The target is the OB-fold domain of a protein annotated as eukaryotic elongation factor 5A, from Streptomycetaceae: MDDDFADDGTTVTSGTHPVRASELRKDGYVVLKGFPCKIVELATPGGQVKLVGIDILTGKKYEDTVSGTADMDVPEVTRTEYLLNGASEGYLSLMSETTGETTDTVALPTGKLGEVLTAELEGEKTLYVTVTRTMGREAVTSQRVAAAV

The starting design is a 75-residue helical minibinder: RNISKKKGFIKNIRYYLEGIKALAGEDNPEYKFLKKKFEEAIADEGVEDEKLEALLKETNAAYRALEERVAAENQ

The site spans target strands and their adjoining loops. The binder's N-terminal loop runs beside target A87 and E89, its first helix crosses L83, N85 and T126, and its third helix lies over M95 and E97. Throughout, residues numbered above 75 are the target's, and the others named are the binder's.

All structures and binding changes here are computed, with none measured in the lab. Each round mutates the parent, the best design so far, and only a predicted improvement is carried forward.

Problem: Do N to Q at position 12 and G to F at position 19 leave predicted binding better or worse?

Solution: Far worse. In the parent, N12 hydrogen-bonds to N85, T126 and the L84 backbone, while G19 grazes V149. The variant cannot be placed reliably on the target. Either larger side chain might disrupt the fit.

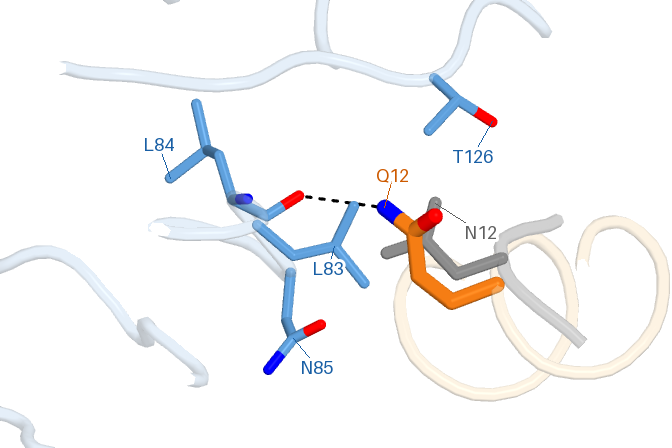
N to Q at position 12, with the old side chain gray, the new one orange, and target L83, L84, N85 and T126 blue. These views use one predicted model apiece and draw its polar contacts as dashes; the discussion ignores those that don't recur across predictions.

Problem: Is the variant with N to L at position 12 and R to H at position 64 predicted to be the better binder?

Solution: No, it is comparable. L12 trades hydrogen bonds for packing against L83, M95 and E97, and H64 loses the arginine's hold on E97 and T98. The binder shifts, and new contacts from I3 to G86, A87 and S88 may compensate.

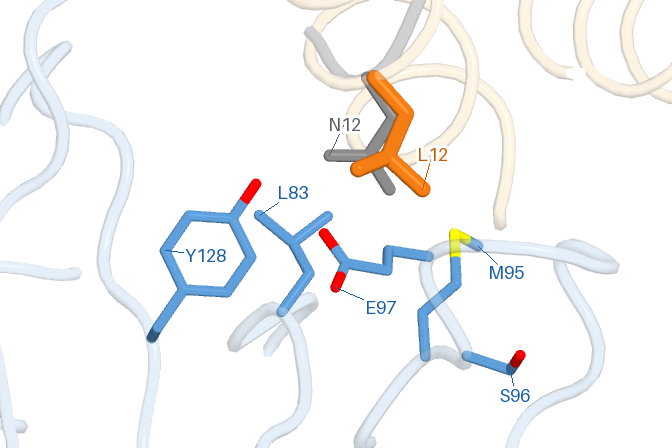
N to L at position 12 near target L83, M95 and E97, with the old binder laid onto the new pose.

Problem: What is N to D at position 2 expected to do to binding?

Solution: Predicted binding holds steady. D2 keeps the hydrogen bond to the E89 backbone and adds one to S88, perhaps worth little in a loop where water competes.

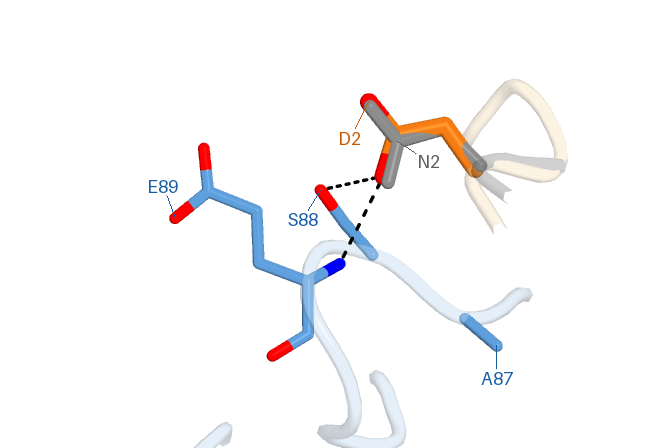
N to D at position 2, beside target A87, S88 and E89.

Problem: Is G to L at position 19 likely to hurt the interaction?

Solution: No, it is predicted to help, and this becomes the parent. Leucine rests against V149, which glycine hardly reached. Binder E18 also meets V149 and K7 forms a salt bridge with E124, although Y15 loses its bond to A147 and Y16 leaves L83. Leucine plausibly covers the nonpolar valine while steadying the helix.

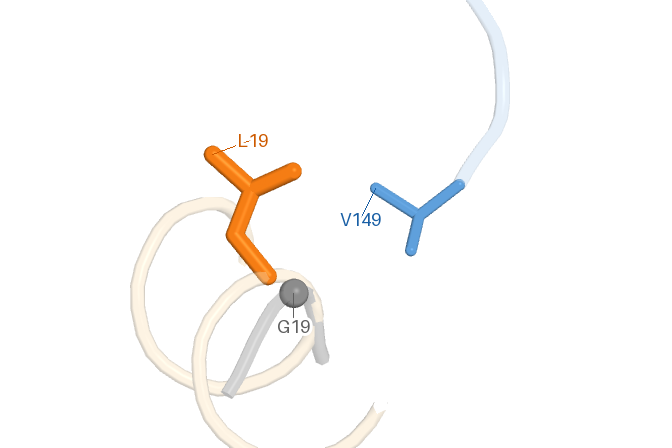
G to L at position 19, with target V149.

Problem: True or false: with K to R at position 11, the binder is predicted to bind less well than the parent.

Solution: False; it does about as well. Arginine keeps the hydrogen bonds to the G123 and K125 backbone but drops the one to L121. Either long, positive side chain seems to suit these carbonyls.

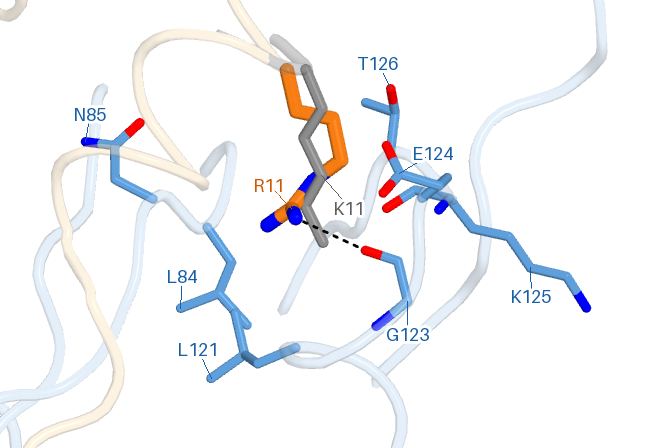
K to R at position 11, near target L121, G123, E124 and K125.

Problem: Does S to E at position 4 leave predicted binding stronger or weaker than the parent's?

Solution: Neither; predicted binding is about equal. Serine only brushes N85, and glutamate finds no lasting partner. The salt bridge from K7 to E124 disappears at no evident cost.

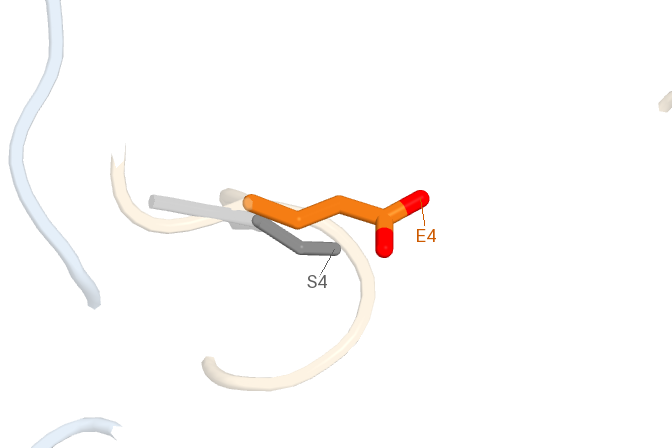
S to E at position 4, with no target residue close enough to draw.

Problem: Does E to D at position 40 give a better predicted binder?

Solution: No, a comparable one. This position on the second helix has no stable contact with the target before or after, and the charge is preserved.

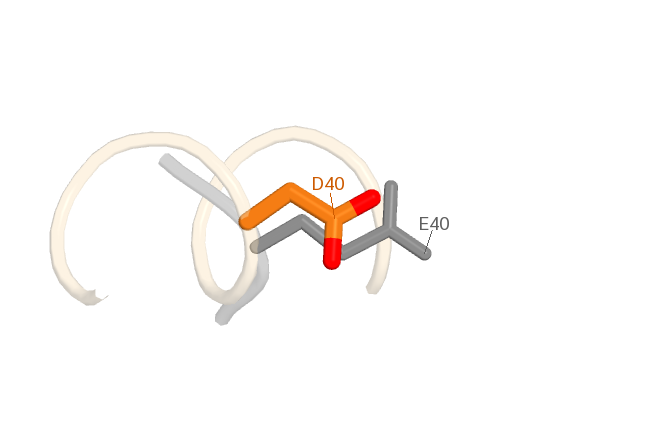
E to D at position 40, with no target residue nearby.

Problem: What are Y to I at position 15 and L to F at position 56 expected to do to binding?

Solution: They greatly weaken it in the prediction, leaving no dependable pose. The parent's Y15 lies across T126, A146 and V149, and L56 sits against L83 and M95. Isoleucine may lack the ring's reach, or phenylalanine may crowd the strands.

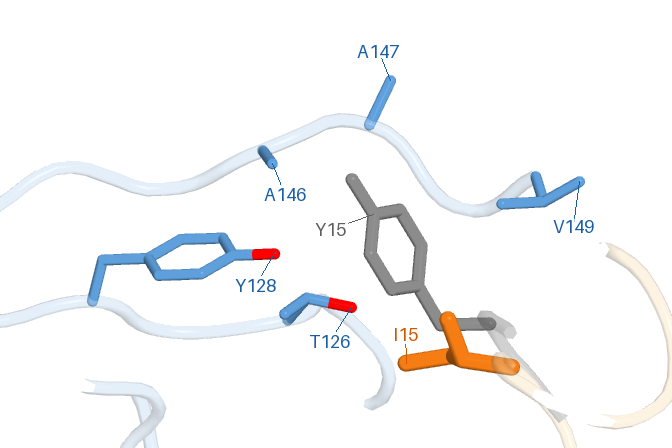
Y to I at position 15, with target T126, Y128, A146 and V149.

Problem: Are R to H at position 1 and K to Q at position 5 likely to hurt?

Solution: No, predicted binding stays about the same. Before and after, position 1 only skims the target near E89, as position 5 does near N85 and S93, so these positive charges appear dispensable.

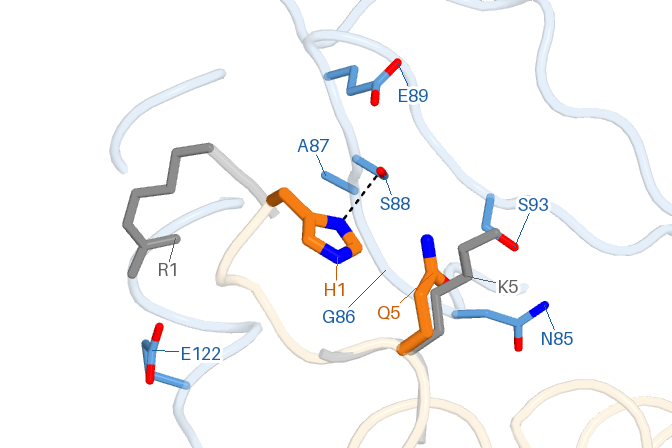
K to Q at position 5 and R to H at position 1, near target N85, S88, E89 and S93.

Problem: True or false: K to L at position 5 with E to M at position 53 lowers predicted binding.

Solution: False; it improves, and both mutations enter the parent. Where lysine made glancing contact, L5 settles against G86, A87 and S88. M53 gives up a hydrogen bond to T102 and touches the target only lightly. The leucine's packing is a tempting explanation, but neither mutation is tested alone.

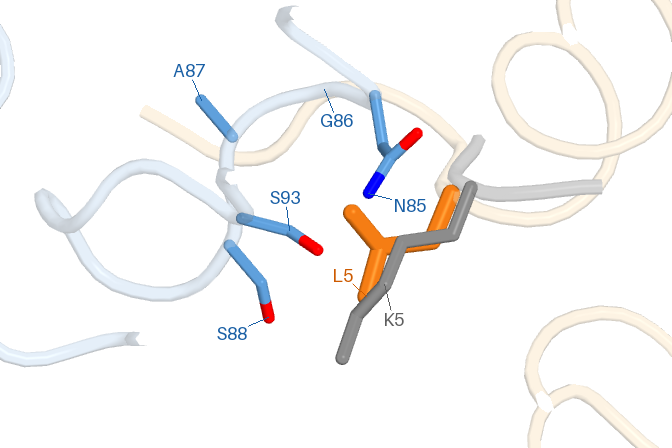
K to L at position 5, with target G86, A87 and S88.

Problem: Do K to L at position 11 and L to R at position 56 leave predicted binding better or worse?

Solution: Far worse, with no trustworthy placement of the binder. A leucine side chain cannot replace the hydrogen bonds from K11 to G123 and K125, and arginine brings a charge to where L56 met nonpolar M95. Either could be responsible.

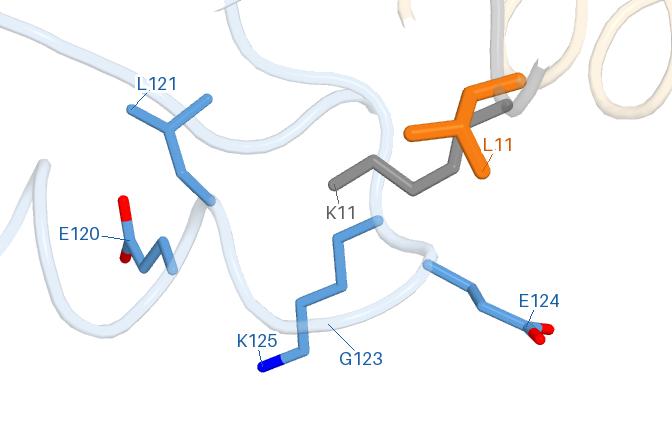
K to L at position 11, near target G123, E124 and K125.

Problem: Is the variant with N to K at position 2 and L to K at position 5 predicted to bind better?

Solution: No, worse. K2 loses the hydrogen bond to E89, and K5 reaches G86 and S88 but not A87. The backbone pairing of I3 with A87 also goes, as does the contact of R64 with T99. The pair seems to loosen the binder's N-terminal loop.

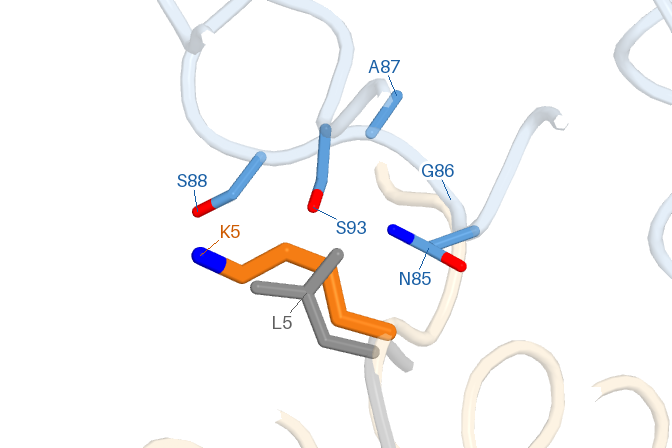
L to K at position 5, with target G86, A87 and S88.

Problem: What are K to R at position 11 and Y to L at position 16 expected to do to binding?

Solution: They strengthen predicted binding, and both are kept. R11 retains the backbone bonds and also leans on K125, while L16 gives up the tyrosine's packing with M95 and hydrogen bond to E97. Binder N60 now presses against E97, R64 moves from T99 to the E97 backbone, and N2 bonds to S88. Arginine alone was neutral in an earlier parent, so the smaller residue at 16 may help the third helix settle, though the two could act together.

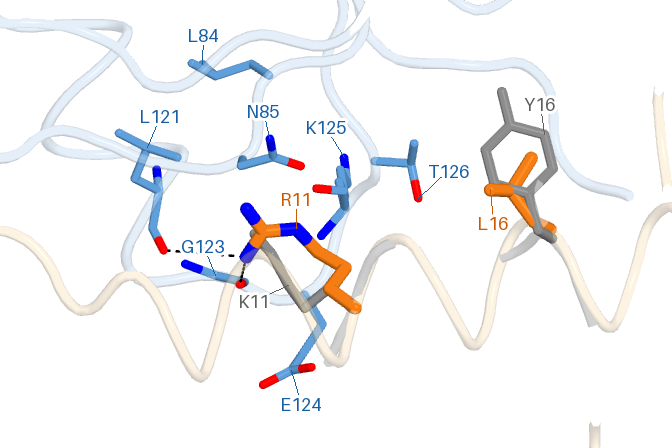
K to R at position 11 and Y to L at position 16, with target N85, G123, E124 and K125.

Problem: Is G to Y at position 8 likely to hurt the interaction?

Solution: Yes, predicted binding falls sharply, and no reliable pose emerges. G8 lies just against N85, where there is probably no room for an aromatic ring.

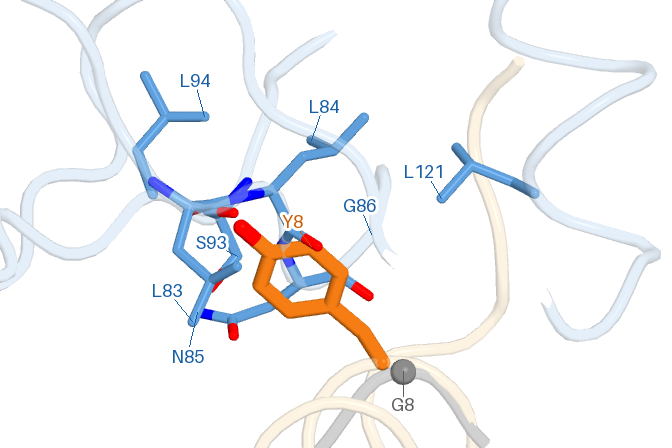
G to Y at position 8, laid onto the earlier design's pose near target L84, N85 and G86.

Problem: True or false: in the current parent, S to E at position 4 weakens predicted binding.

Solution: False; it is again about equal. A faint contact with N85 vanishes, and it apparently contributes little.

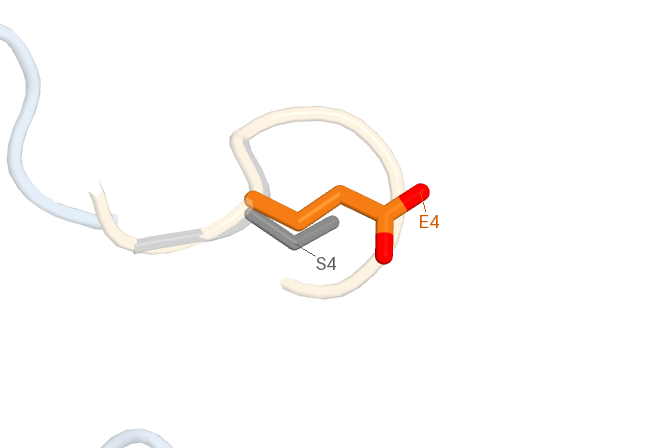
S to E at position 4, with no target residue in drawing range.

Problem: Do I to V at position 3 and F to L at position 9 raise or lower predicted binding?

Solution: Neither; it looks about equal. L9 takes over the contact with N85, but V3 loses the backbone bond to A87 and the packing against T118 and L121. Binder L5 moves from G86 and S88 to N85. The contacts do not explain why these losses are tolerated.

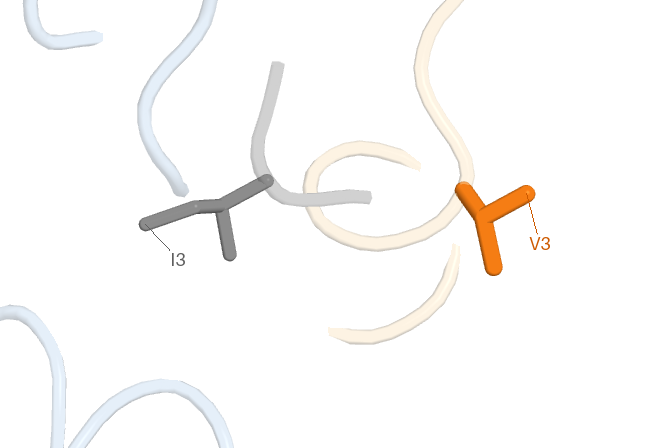
I to V at position 3, with the old binder laid onto the new pose and no target residue near enough to draw.

Problem: Does L to H at position 56 give a better predicted binder?

Solution: No, a far worse one. Histidine still meets M95 and even adds a hydrogen bond to N85, but Y15 loses its bond to Y128 and K57 leaves T102. A rigid, polar ring probably fits this nonpolar patch poorly, at a cost the new bond cannot repay.

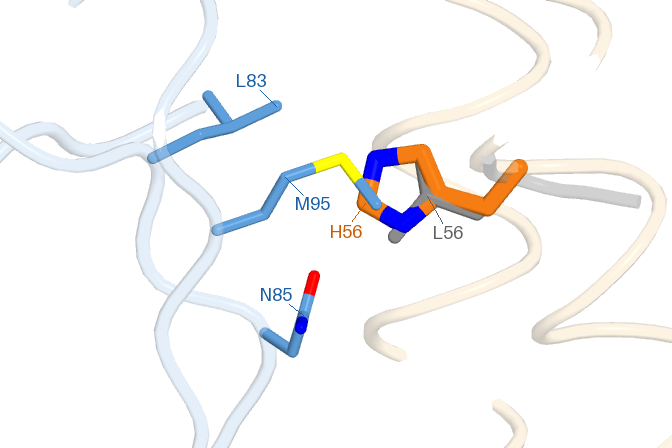
L to H at position 56, with target L83, N85 and M95.

Problem: What are F to S at position 9 and R to K at position 11 expected to do to binding?

Solution: They weaken predicted binding. Serine scarcely reaches N85, which phenylalanine covered, and L5 slips off S88. K11 adds backbone bonds to E120 and L121 but stops leaning on K125. Lost packing at either position may outweigh the added bonds.

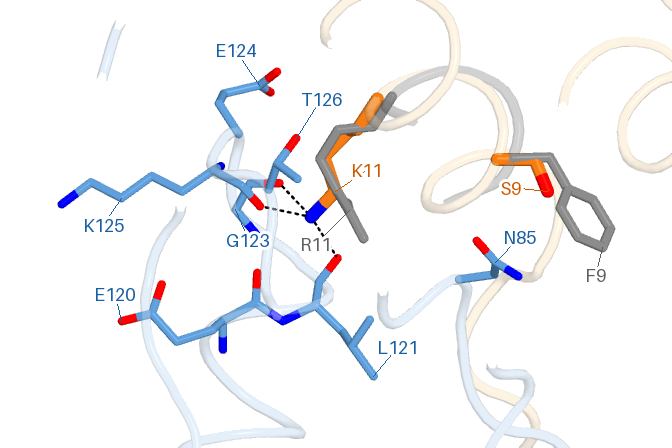
R to K at position 11 and F to S at position 9, near target N85, E120, L121 and K125.

Problem: Are K to T at position 7 and L to F at position 56 likely to hurt?

Solution: Yes, the predicted loss is large. T7 loses the hydrogen bond to the E122 backbone. F56 touches L83 and N85 as well as M95, yet the bonds from N2 to S88 and R64 to E97 disappear. The ring may wedge the surfaces apart, though threonine could share the blame.

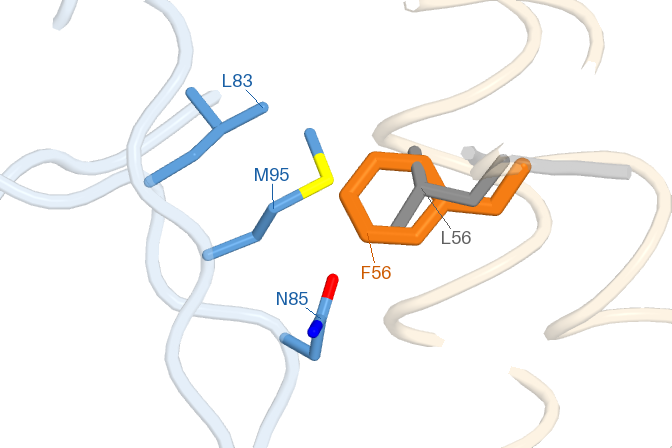
L to F at position 56, with target L83, N85 and M95.

The best design is the one from round 13: RNISLKKGFIRNIRYLLELIKALAGEDNPEYKFLKKKFEEAIADEGVEDEKLMALLKETNAAYRALEERVAAENQ

It carries K to L at position 5, K to R at position 11, Y to L at position 16, G to L at position 19 and E to M at position 53. Its interface is confidently modelled, and it is predicted to bind far better than the start.

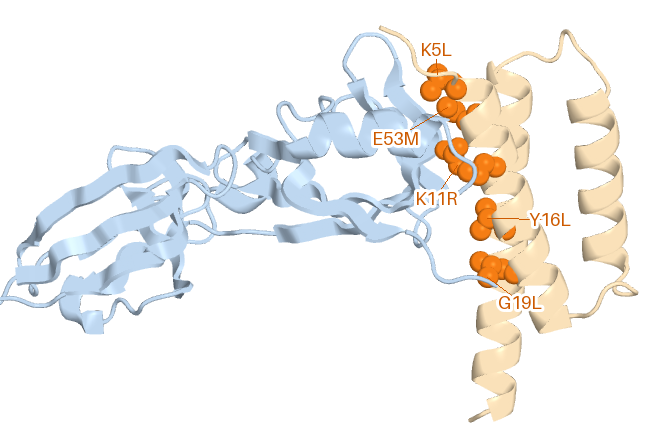
The final complex, with the target pale blue, the binder pale orange and the mutated side chains as orange spheres.

Against this target, the predictions favor leucine at binder position 5 beside G86 and S88, at 19 against V149, and at 56 on M95. They favor arginine or lysine at 11 for the G123 and K125 backbone, and a sizeable nonpolar residue at 9 over N85. The favored design also keeps Y15 across T126, A146 and V149, with hydrogen bonds from N2, the I3 backbone, K7, N12, N60 and R64, although some of these prove replaceable. Its L5, R11, L16 and M53 bring gains only as members of pairs, while positions 1, 4 and 40 tolerate the changes tried.

The clearest things to avoid are a bulky replacement for G8 and histidine at 56. Every other variant that replaces L56 also fares far worse, though each carries a second mutation. Across these predictions, a side chain that fits its space appears to matter more than an extra hydrogen bond.